Designing a minibinder against a JAB domain-containing protein

The target was a JAB domain-containing protein from Hyphomicrobiales, or possibly one domain of it.

Target sequence: MKILLPRSILAQWTDELRRAGRREIGGVLMGEAVARDTFRVAEASVQRGGGTATSFVRDPEHHGAVIRAFFLKTGGDYTRFNYLGEWHSHPSFPTRPSGDDLAAMHELLAEGRIGATFACLLIVRLRLFRRLDVGAYVFTPNGEMGPVTIVPER

Starting minibinder, 69 residues: MRTIRVWVSALPGAKIPEGETETPRGRLKITRRGDRYLIEADLYTDDDEDEELLRQNIENFAFNVALLQ

Modelled complex:
């Protein structure tokens, strides 16, 4: 799987992570399917709360609102636009999932939770106030985690 | 024009809007059928690669990120 990160998304994350400092922030990723097994991040929301220095917790109301607004904005064009997953920052930690991050993604995809065939987790870290590191992972309902290649776009 | 049918999960608490939607690439009709949704799509293409891409996009779609209550 390949995920394209537009310059606007990278700029948005850099600005938001500078403001958040040591606090974890995150939100929803909405995607555009551009080729086989290749998705562009079309939107990355910023949840107003749920983050501490060491944790970030999904707010279901924020997630639902972002998804509904995106589907309205894209006219329900599921041939092209859809849910992609979640993101959050690790300001003081590597861009690898914690045990809690893994559990949250497995719970999200568990039977009876959502009907997704996959969901991505992007973990971001702003290094030295100027360099954005991104780790990306894809999860499936069967509990597998797979690699994702990140491609910055202009 | 290519017509396809795609089955996706309709889990408890899932809320995909049912009905018809016109898009630049096709016309979609979404109907709940028990524990699944049926997506019937008339795709505005005669190209096998385009049909395959559009089918993959619909199938890989995460439907109904339900609000967990």
């Amino acid at each position: 799987m390949k995920i394209l990160l537009p310059r606007s998304i990278l700029a948005q994350w850099t600005d938001e992570l500078r403001r958040a400092g040591r606090r974890e922030i995150g939100g929803v990723l909405m995607g555009e399917a551009v080729a086989r097994d290749t998705f562009r991040v079309a939107e990355a929301s910023v949840q107003r709360g749920g983050g501490t220095a060491t944790s970030f917790v999904r707010d279901p109301e924020h997630h639902g609102a972002v998804i509904r607004a995106f589907f309205l904005k894209t006219g329900g064009d599921y041939t092209r636009f859809n849910y992609l997953g979640e993101w959050h920052s690790h300001p003081s930690f590597p861009t690898r999932p914690s045990g809690d991050d893994l559990a949250a993604m497995h719970e999200l995809l568990a039977e009876g939770r959502i009907g997704a065939t996959f969901a991505c987790l992007l973990i971001v870290r702003l290094r030295l106030f100027r360099r954005l590191d991104v780790g990306a992972y894809v999860f499936t309902p069967n509990g597998e985690m797979g690699p994702v290649t990140i491609v910055p776009e202009r | 024009m290519r017509t396809i049918r795609v089955w996706v999960s309709a889990l408890p608490g899932a809320k995909i809007p049912e009905g018809e939607t016109e898009t630049p690439r096709g016309r979609l009709k979404i109907t709940r059928r028990g524990d699944r949704y049926l997506i019937e799509a008339d795709l505005y293409t005669d190209d096998d690669e385009d049909e395959e891409l559009l089918r993959q996009n619909i199938e890989n779609f995460a439907f109904n990120v339900a609000l967990l209550q």

The site spanned helices, strands and loops of the target and offered a mixture of aromatic, aliphatic, polar and charged side chains. All structures and binding changes were computed, and none was checked by measurement.

1. The first trial replaced T with R at position 23, in the binder's second strand. The starting design had no reliable pose, so the threonine's contacts were unknown. The replacement loosened the predicted grip and was dropped. The variant could not be placed reliably either, leaving the loss unexplained.

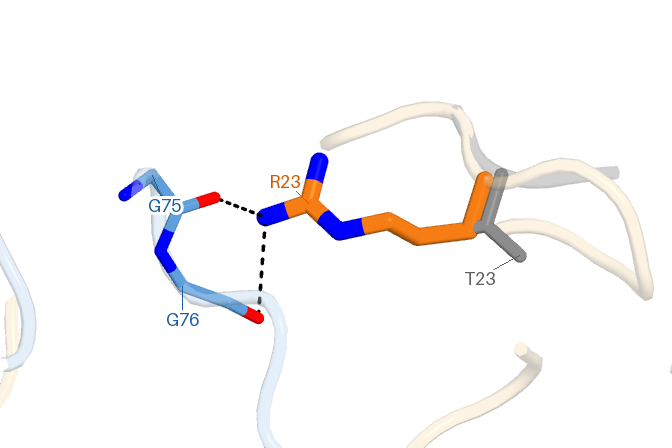
T to R at position 23, with the old side chain gray, the new one orange, and target G75 and G76 blue. The close-ups each come from a single predicted structure, whose polar contacts are dashed; only those that persist from model to model count as bonds in the text.

2. The binder's helix received F to A at position 61, where the phenylalanine's partners were likewise unknown. Following this replacement, the target was predicted to be bound better, and the variant became the running best. A credible pose emerged, with A61 grazing target Y78 and N82. Removing the bulky ring probably let the helix settle against them.

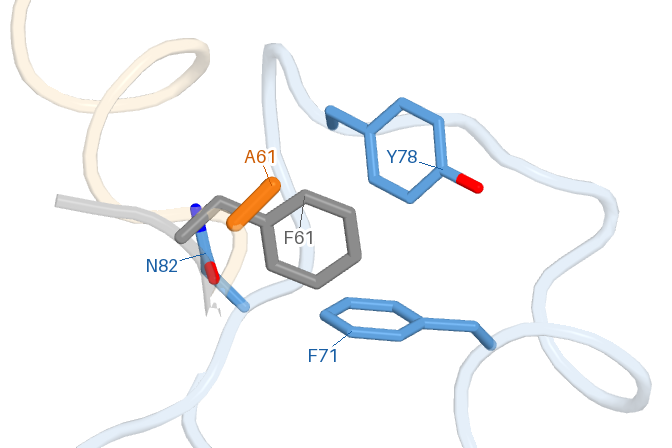
F to A at position 61, with target F71, Y78 and N82.

3. The replacement P to I at position 17 altered a binder loop residue with no lasting target contact. With it in place, the binder matched the running best in predicted binding. The isoleucine lay against target L72, apparently to little benefit, and proline stayed.

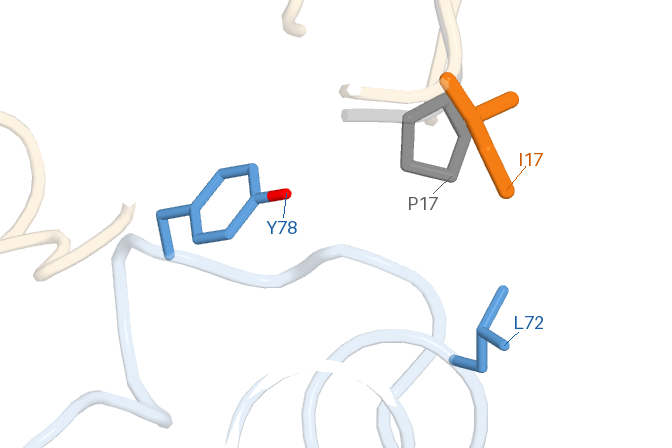
P to I at position 17, with target L72 and Y78.

4. The binder's helix took E to W at position 49, N to G at position 57 and L to F at position 67. E49 had no regular partner, and L67 rested on target P60. N57 lay against target T79 and hydrogen-bonded to its backbone, while its own backbone bonded to target N82. This variant was predicted to bind far worse and was discarded. No dependable pose remained. Glycine could have removed a side-chain bond and weakened the helix, but the trial isolated none of the replacements.

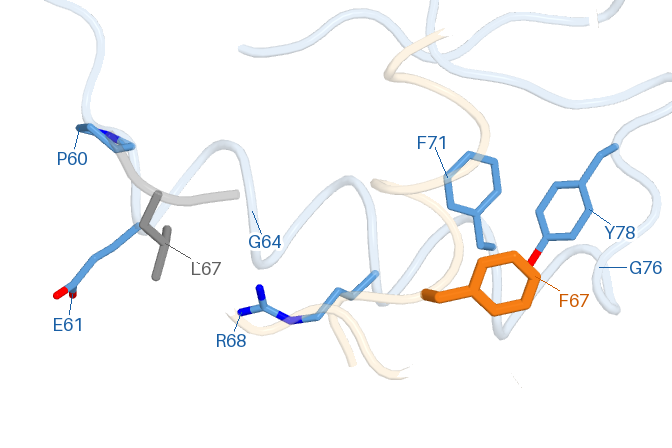
L to F at position 67, with target residues including P60, G64, R68 and F71.

5. The binder's helix was altered by L to Y at position 54, where leucine had only brushed target T79. The modelled grip tightened, and the tyrosine was carried forward. It packed against T79, while binder R25 reached target R80 and binder L53 met target A33. Binder N57 moved its hydrogen bond from the backbone of target T79 to that of Y78. The larger ring may have helped by reseating the helix.

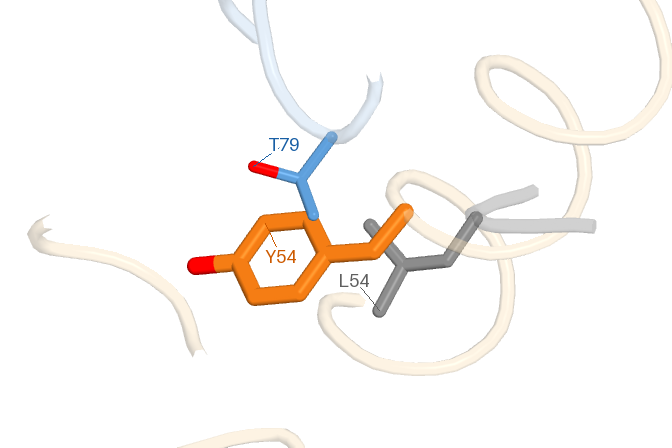
L to Y at position 54, with target T79.

6. Next came E to N at position 59, a binder helix residue that skimmed target G115 and T117. Afterward, the target was expected to be bound worse than by the running best, so glutamate stayed. The asparagine kept only a faint touch on T117. Losing the charge or glutamate's helical preference might have mattered, but such light contacts did not settle the cause.

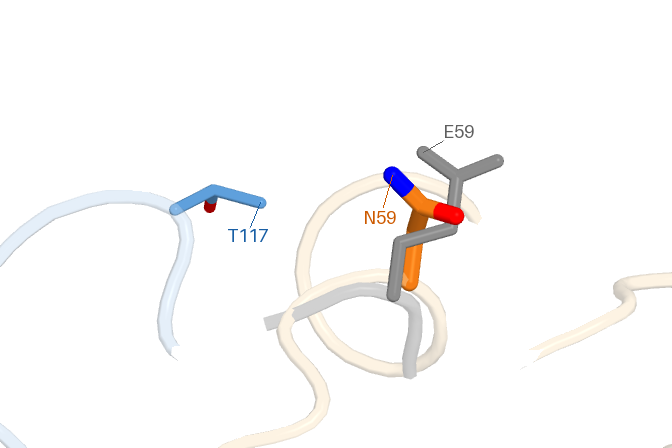
E to N at position 59, with target T117.

7. The binder's terminal loop received L to D at position 68, where leucine had leaned on target R58 and R113. With aspartate in place, predicted binding roughly equalled that of the running best, and leucine was retained. Although opposite in charge to those arginines, the aspartate found no stable partner. The lost packing seemed to have contributed little.

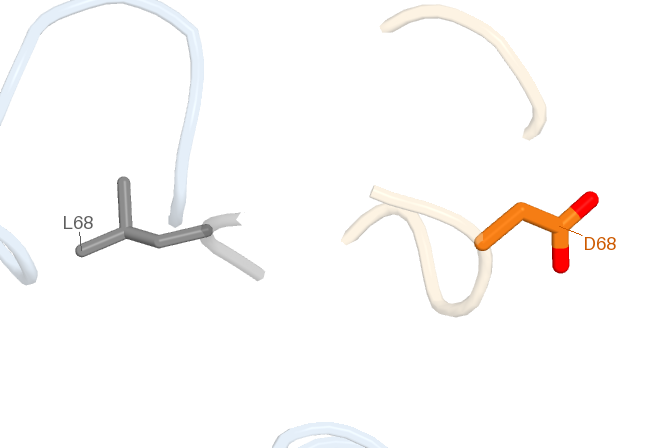
L to D at position 68, with no target residue near enough to draw.

8. This trial made the helix replacement I to S at position 58. The binder's isoleucine had packed against target Y78 and T79 and shared a backbone-to-backbone hydrogen bond with Y78. The prediction for the serine variant was much weaker binding, and it was dropped. Its pose was uncertain. A small polar side chain probably could not supply the nonpolar packing that held the two backbones together.

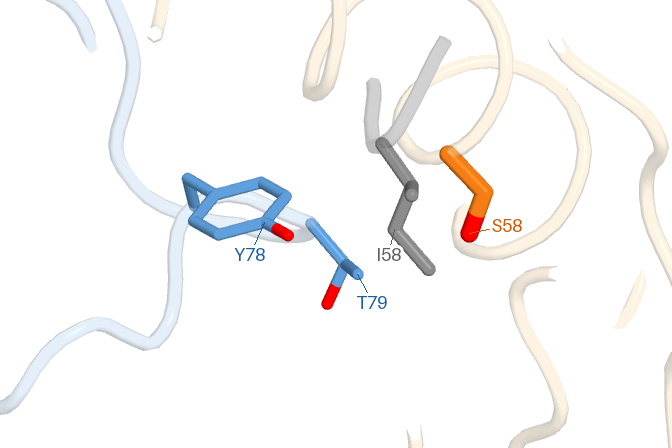
I to S at position 58, with target Y78 and T79.

9. The binder's helix was altered by F to S at position 63, N to H at position 64 and V to L at position 65. F63 had contacted target F71 and Y78, N64 had grazed target I114, and V65 had met target I67 and I114. The computed grip strengthened, and all three entered the running best. In a shifted pose, S63 hydrogen-bonded to the backbone of target I114, H64 lay on target Y83, and L65 took over F71 and Y78. Binder N57 gained packing and a hydrogen bond with target N82, and binder A61 met F71. Binder N60 lost its backbone bond to N82, while the like charges of binder R25 and target R80 were no longer close. The new seating plausibly fitted the aromatic surface better, though no single replacement could be credited.

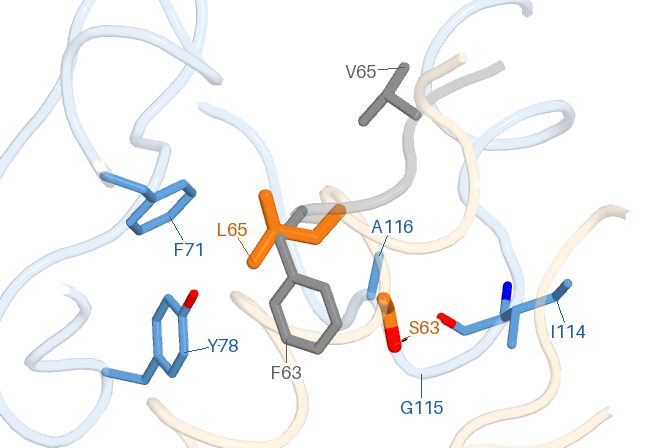
F to S at position 63 and V to L at position 65, with target residues including F71, Y78 and I114.

10. The same helix received E to D at position 59, S to F at position 63 and L to F at position 65. E59 now had no persistent contact, S63 bonded to the backbone of target I114, and L65 sat on target F71 and Y78. Following these replacements, the target was predicted to be bound far worse, and none was kept. D59 brushed target T117, and neither phenylalanine held a contact. Hydrogen bonds from binder N57 and A61 to target N82, and from binder I58 to Y78, disappeared. The added bulk may have unseated the helix, but the individual effects were not separable.

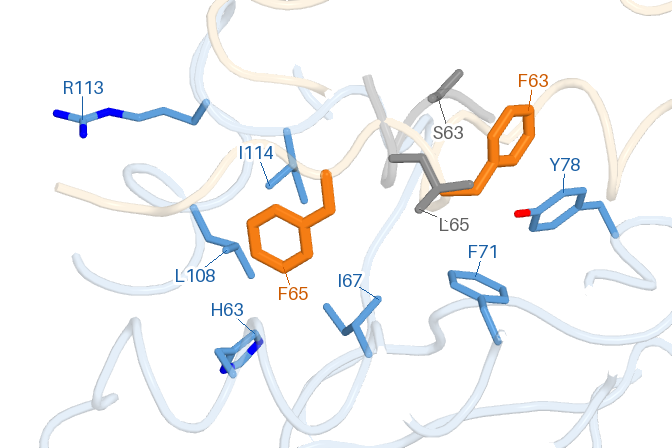
S to F at position 63 and L to F at position 65, with target residues including I67, F71, Y78 and I114.

11. The binder's second strand took T to F at position 21, where threonine lightly touched target G75 and G76. With phenylalanine in place, the binder fell far short of the running best in predicted binding, so threonine stayed. The ring made the same slight contacts, which did not explain the loss.

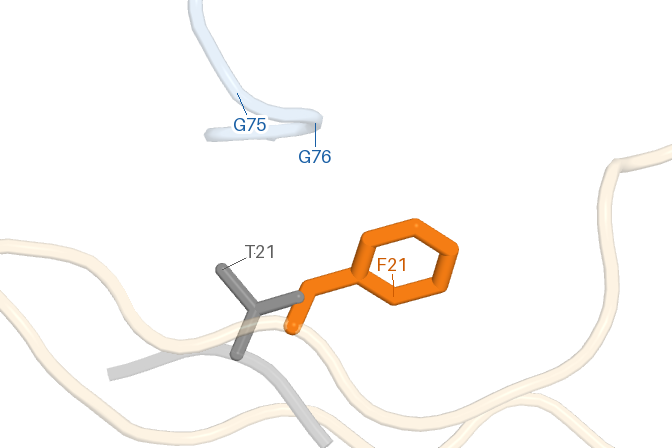
T to F at position 21, with target G75 and G76.

12. In the binder's third strand, L to A at position 28 shortened a side chain that rested against target Y78 and T79. The alanine variant was computed to bind far worse and was set aside. It had no trustworthy pose, suggesting that leucine's nonpolar bulk supported the contact with this target loop, the binder's own fold, or both.

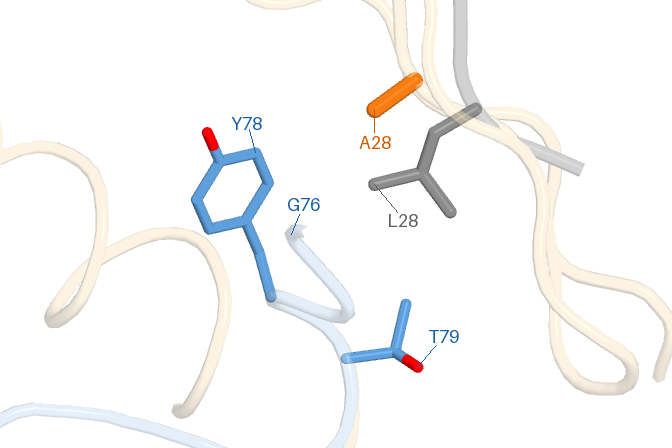
L to A at position 28, with target G76, Y78 and T79.

13. The binder's helix was altered by A to I at position 62, where alanine had made no consistent target contact. The predicted grip became far tighter, giving a new running best. The isoleucine reached target Y78. Binder N60 also gained packing with target N82 and hydrogen bonds to N82 and the backbone of target Y83. The branched side chain probably filled a gap beside Y78 and steadied the neighboring polar contacts.

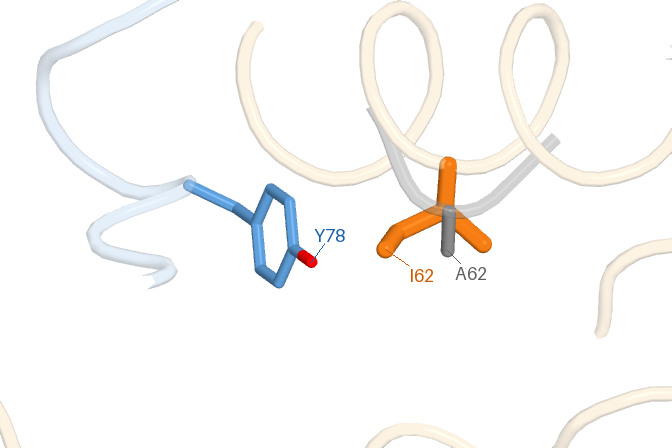
A to I at position 62, with target Y78.

14. That isoleucine, lying against target Y78, was exchanged in turn by I to F at position 62. Following the replacement, the target was expected to be bound far less well, and isoleucine stayed. Phenylalanine still contacted Y78, and binder H64 bonded to target N82, while binder L67 and L68 met target I114 and Y83, respectively. However, binder N60 lost the contacts it had just gained. The larger, flat ring likely pushed the helix out of register.

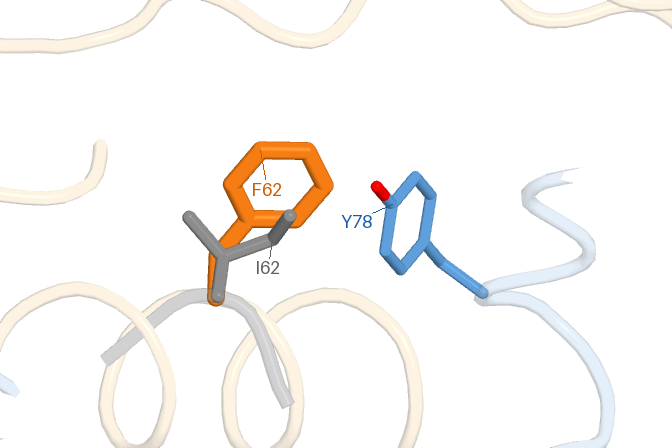
I to F at position 62, with target Y78.

15. The binder's first strand received S to L at position 9, where serine had no regular target partner. With leucine in place, the binder was modelled as level with the running best, and the replacement was not kept. Leucine touched target G112, a contact perhaps too peripheral to matter.

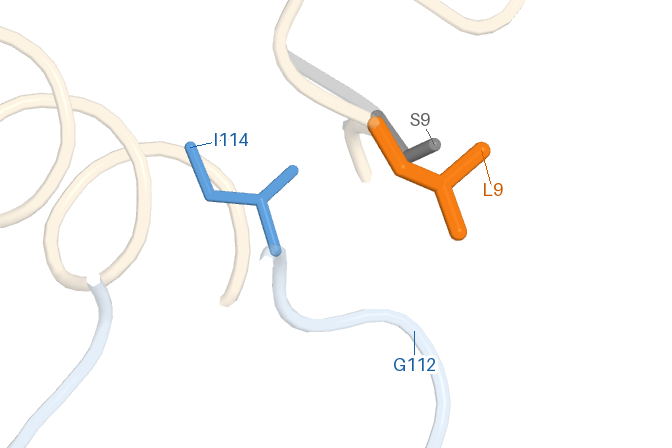
S to L at position 9, with target G112 and I114.

16. The helix replacement L to A at position 53 trimmed a binder side chain resting on target A35. This variant was predicted to bind about the same, and leucine remained. Alanine held no contact, binder Y54 left target T79, and binder N57 left target A33, while binder E49 met target R36. Either the new contact compensated or the lost ones mattered little in this pose.

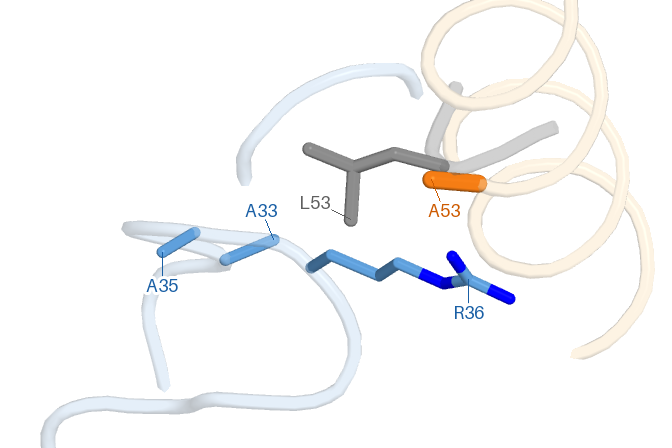
L to A at position 53, with target A33, A35 and R36.

The overall best was the design from trial 13, which had a confidently modelled interface and was predicted to bind far better than the start. Its replacements left it with Y54, A61, I62, S63, H64 and L65.

Final sequence: MRTIRVWVSALPGAKIPEGETETPRGRLKITRRGDRYLIEADLYTDDDEDEELYRQNIENAISHLALLQ

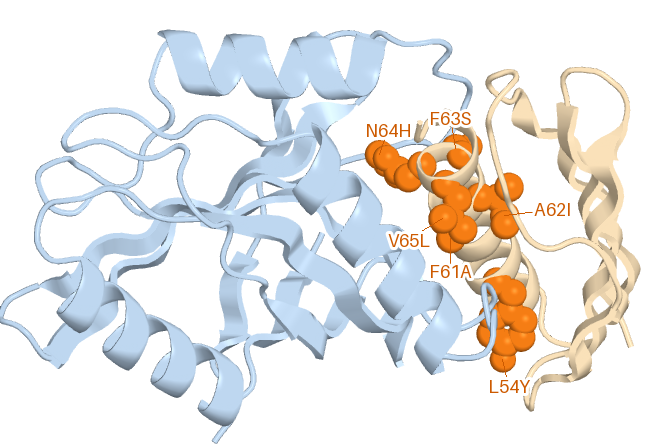
The whole final complex, with the target pale blue, the binder pale orange, and side chains differing from the start as orange spheres.

The predictions favored a binder that surrounded target Y78 and T79 with fitted aliphatic side chains: leucine at position 28 and isoleucine at 58 and 62. A small alanine at 61 suited the close approach to target F71, Y78 and N82, and tyrosine was preferred to leucine at 54. Binder S63, H64 and L65 were favored as a group, with L65 covering target I67, R68, F71 and Y78, and H64 meeting target Y83 and T117. Beside this packing, the amides of binder N57 and N60 hydrogen-bonded to target N82 and nearby backbone, although neither position was varied alone.

The predictions argued against shrinking binder positions 28 or 58, against phenylalanine at 21, 61 or 62, and against asparagine at 59 or, in the starting design, arginine at 23. The replacements tried at 9, 17, 53 and 68 made little difference. Overall, they favored side chains sized to fit around target Y78 while preserving the hydrogen bonds around N82.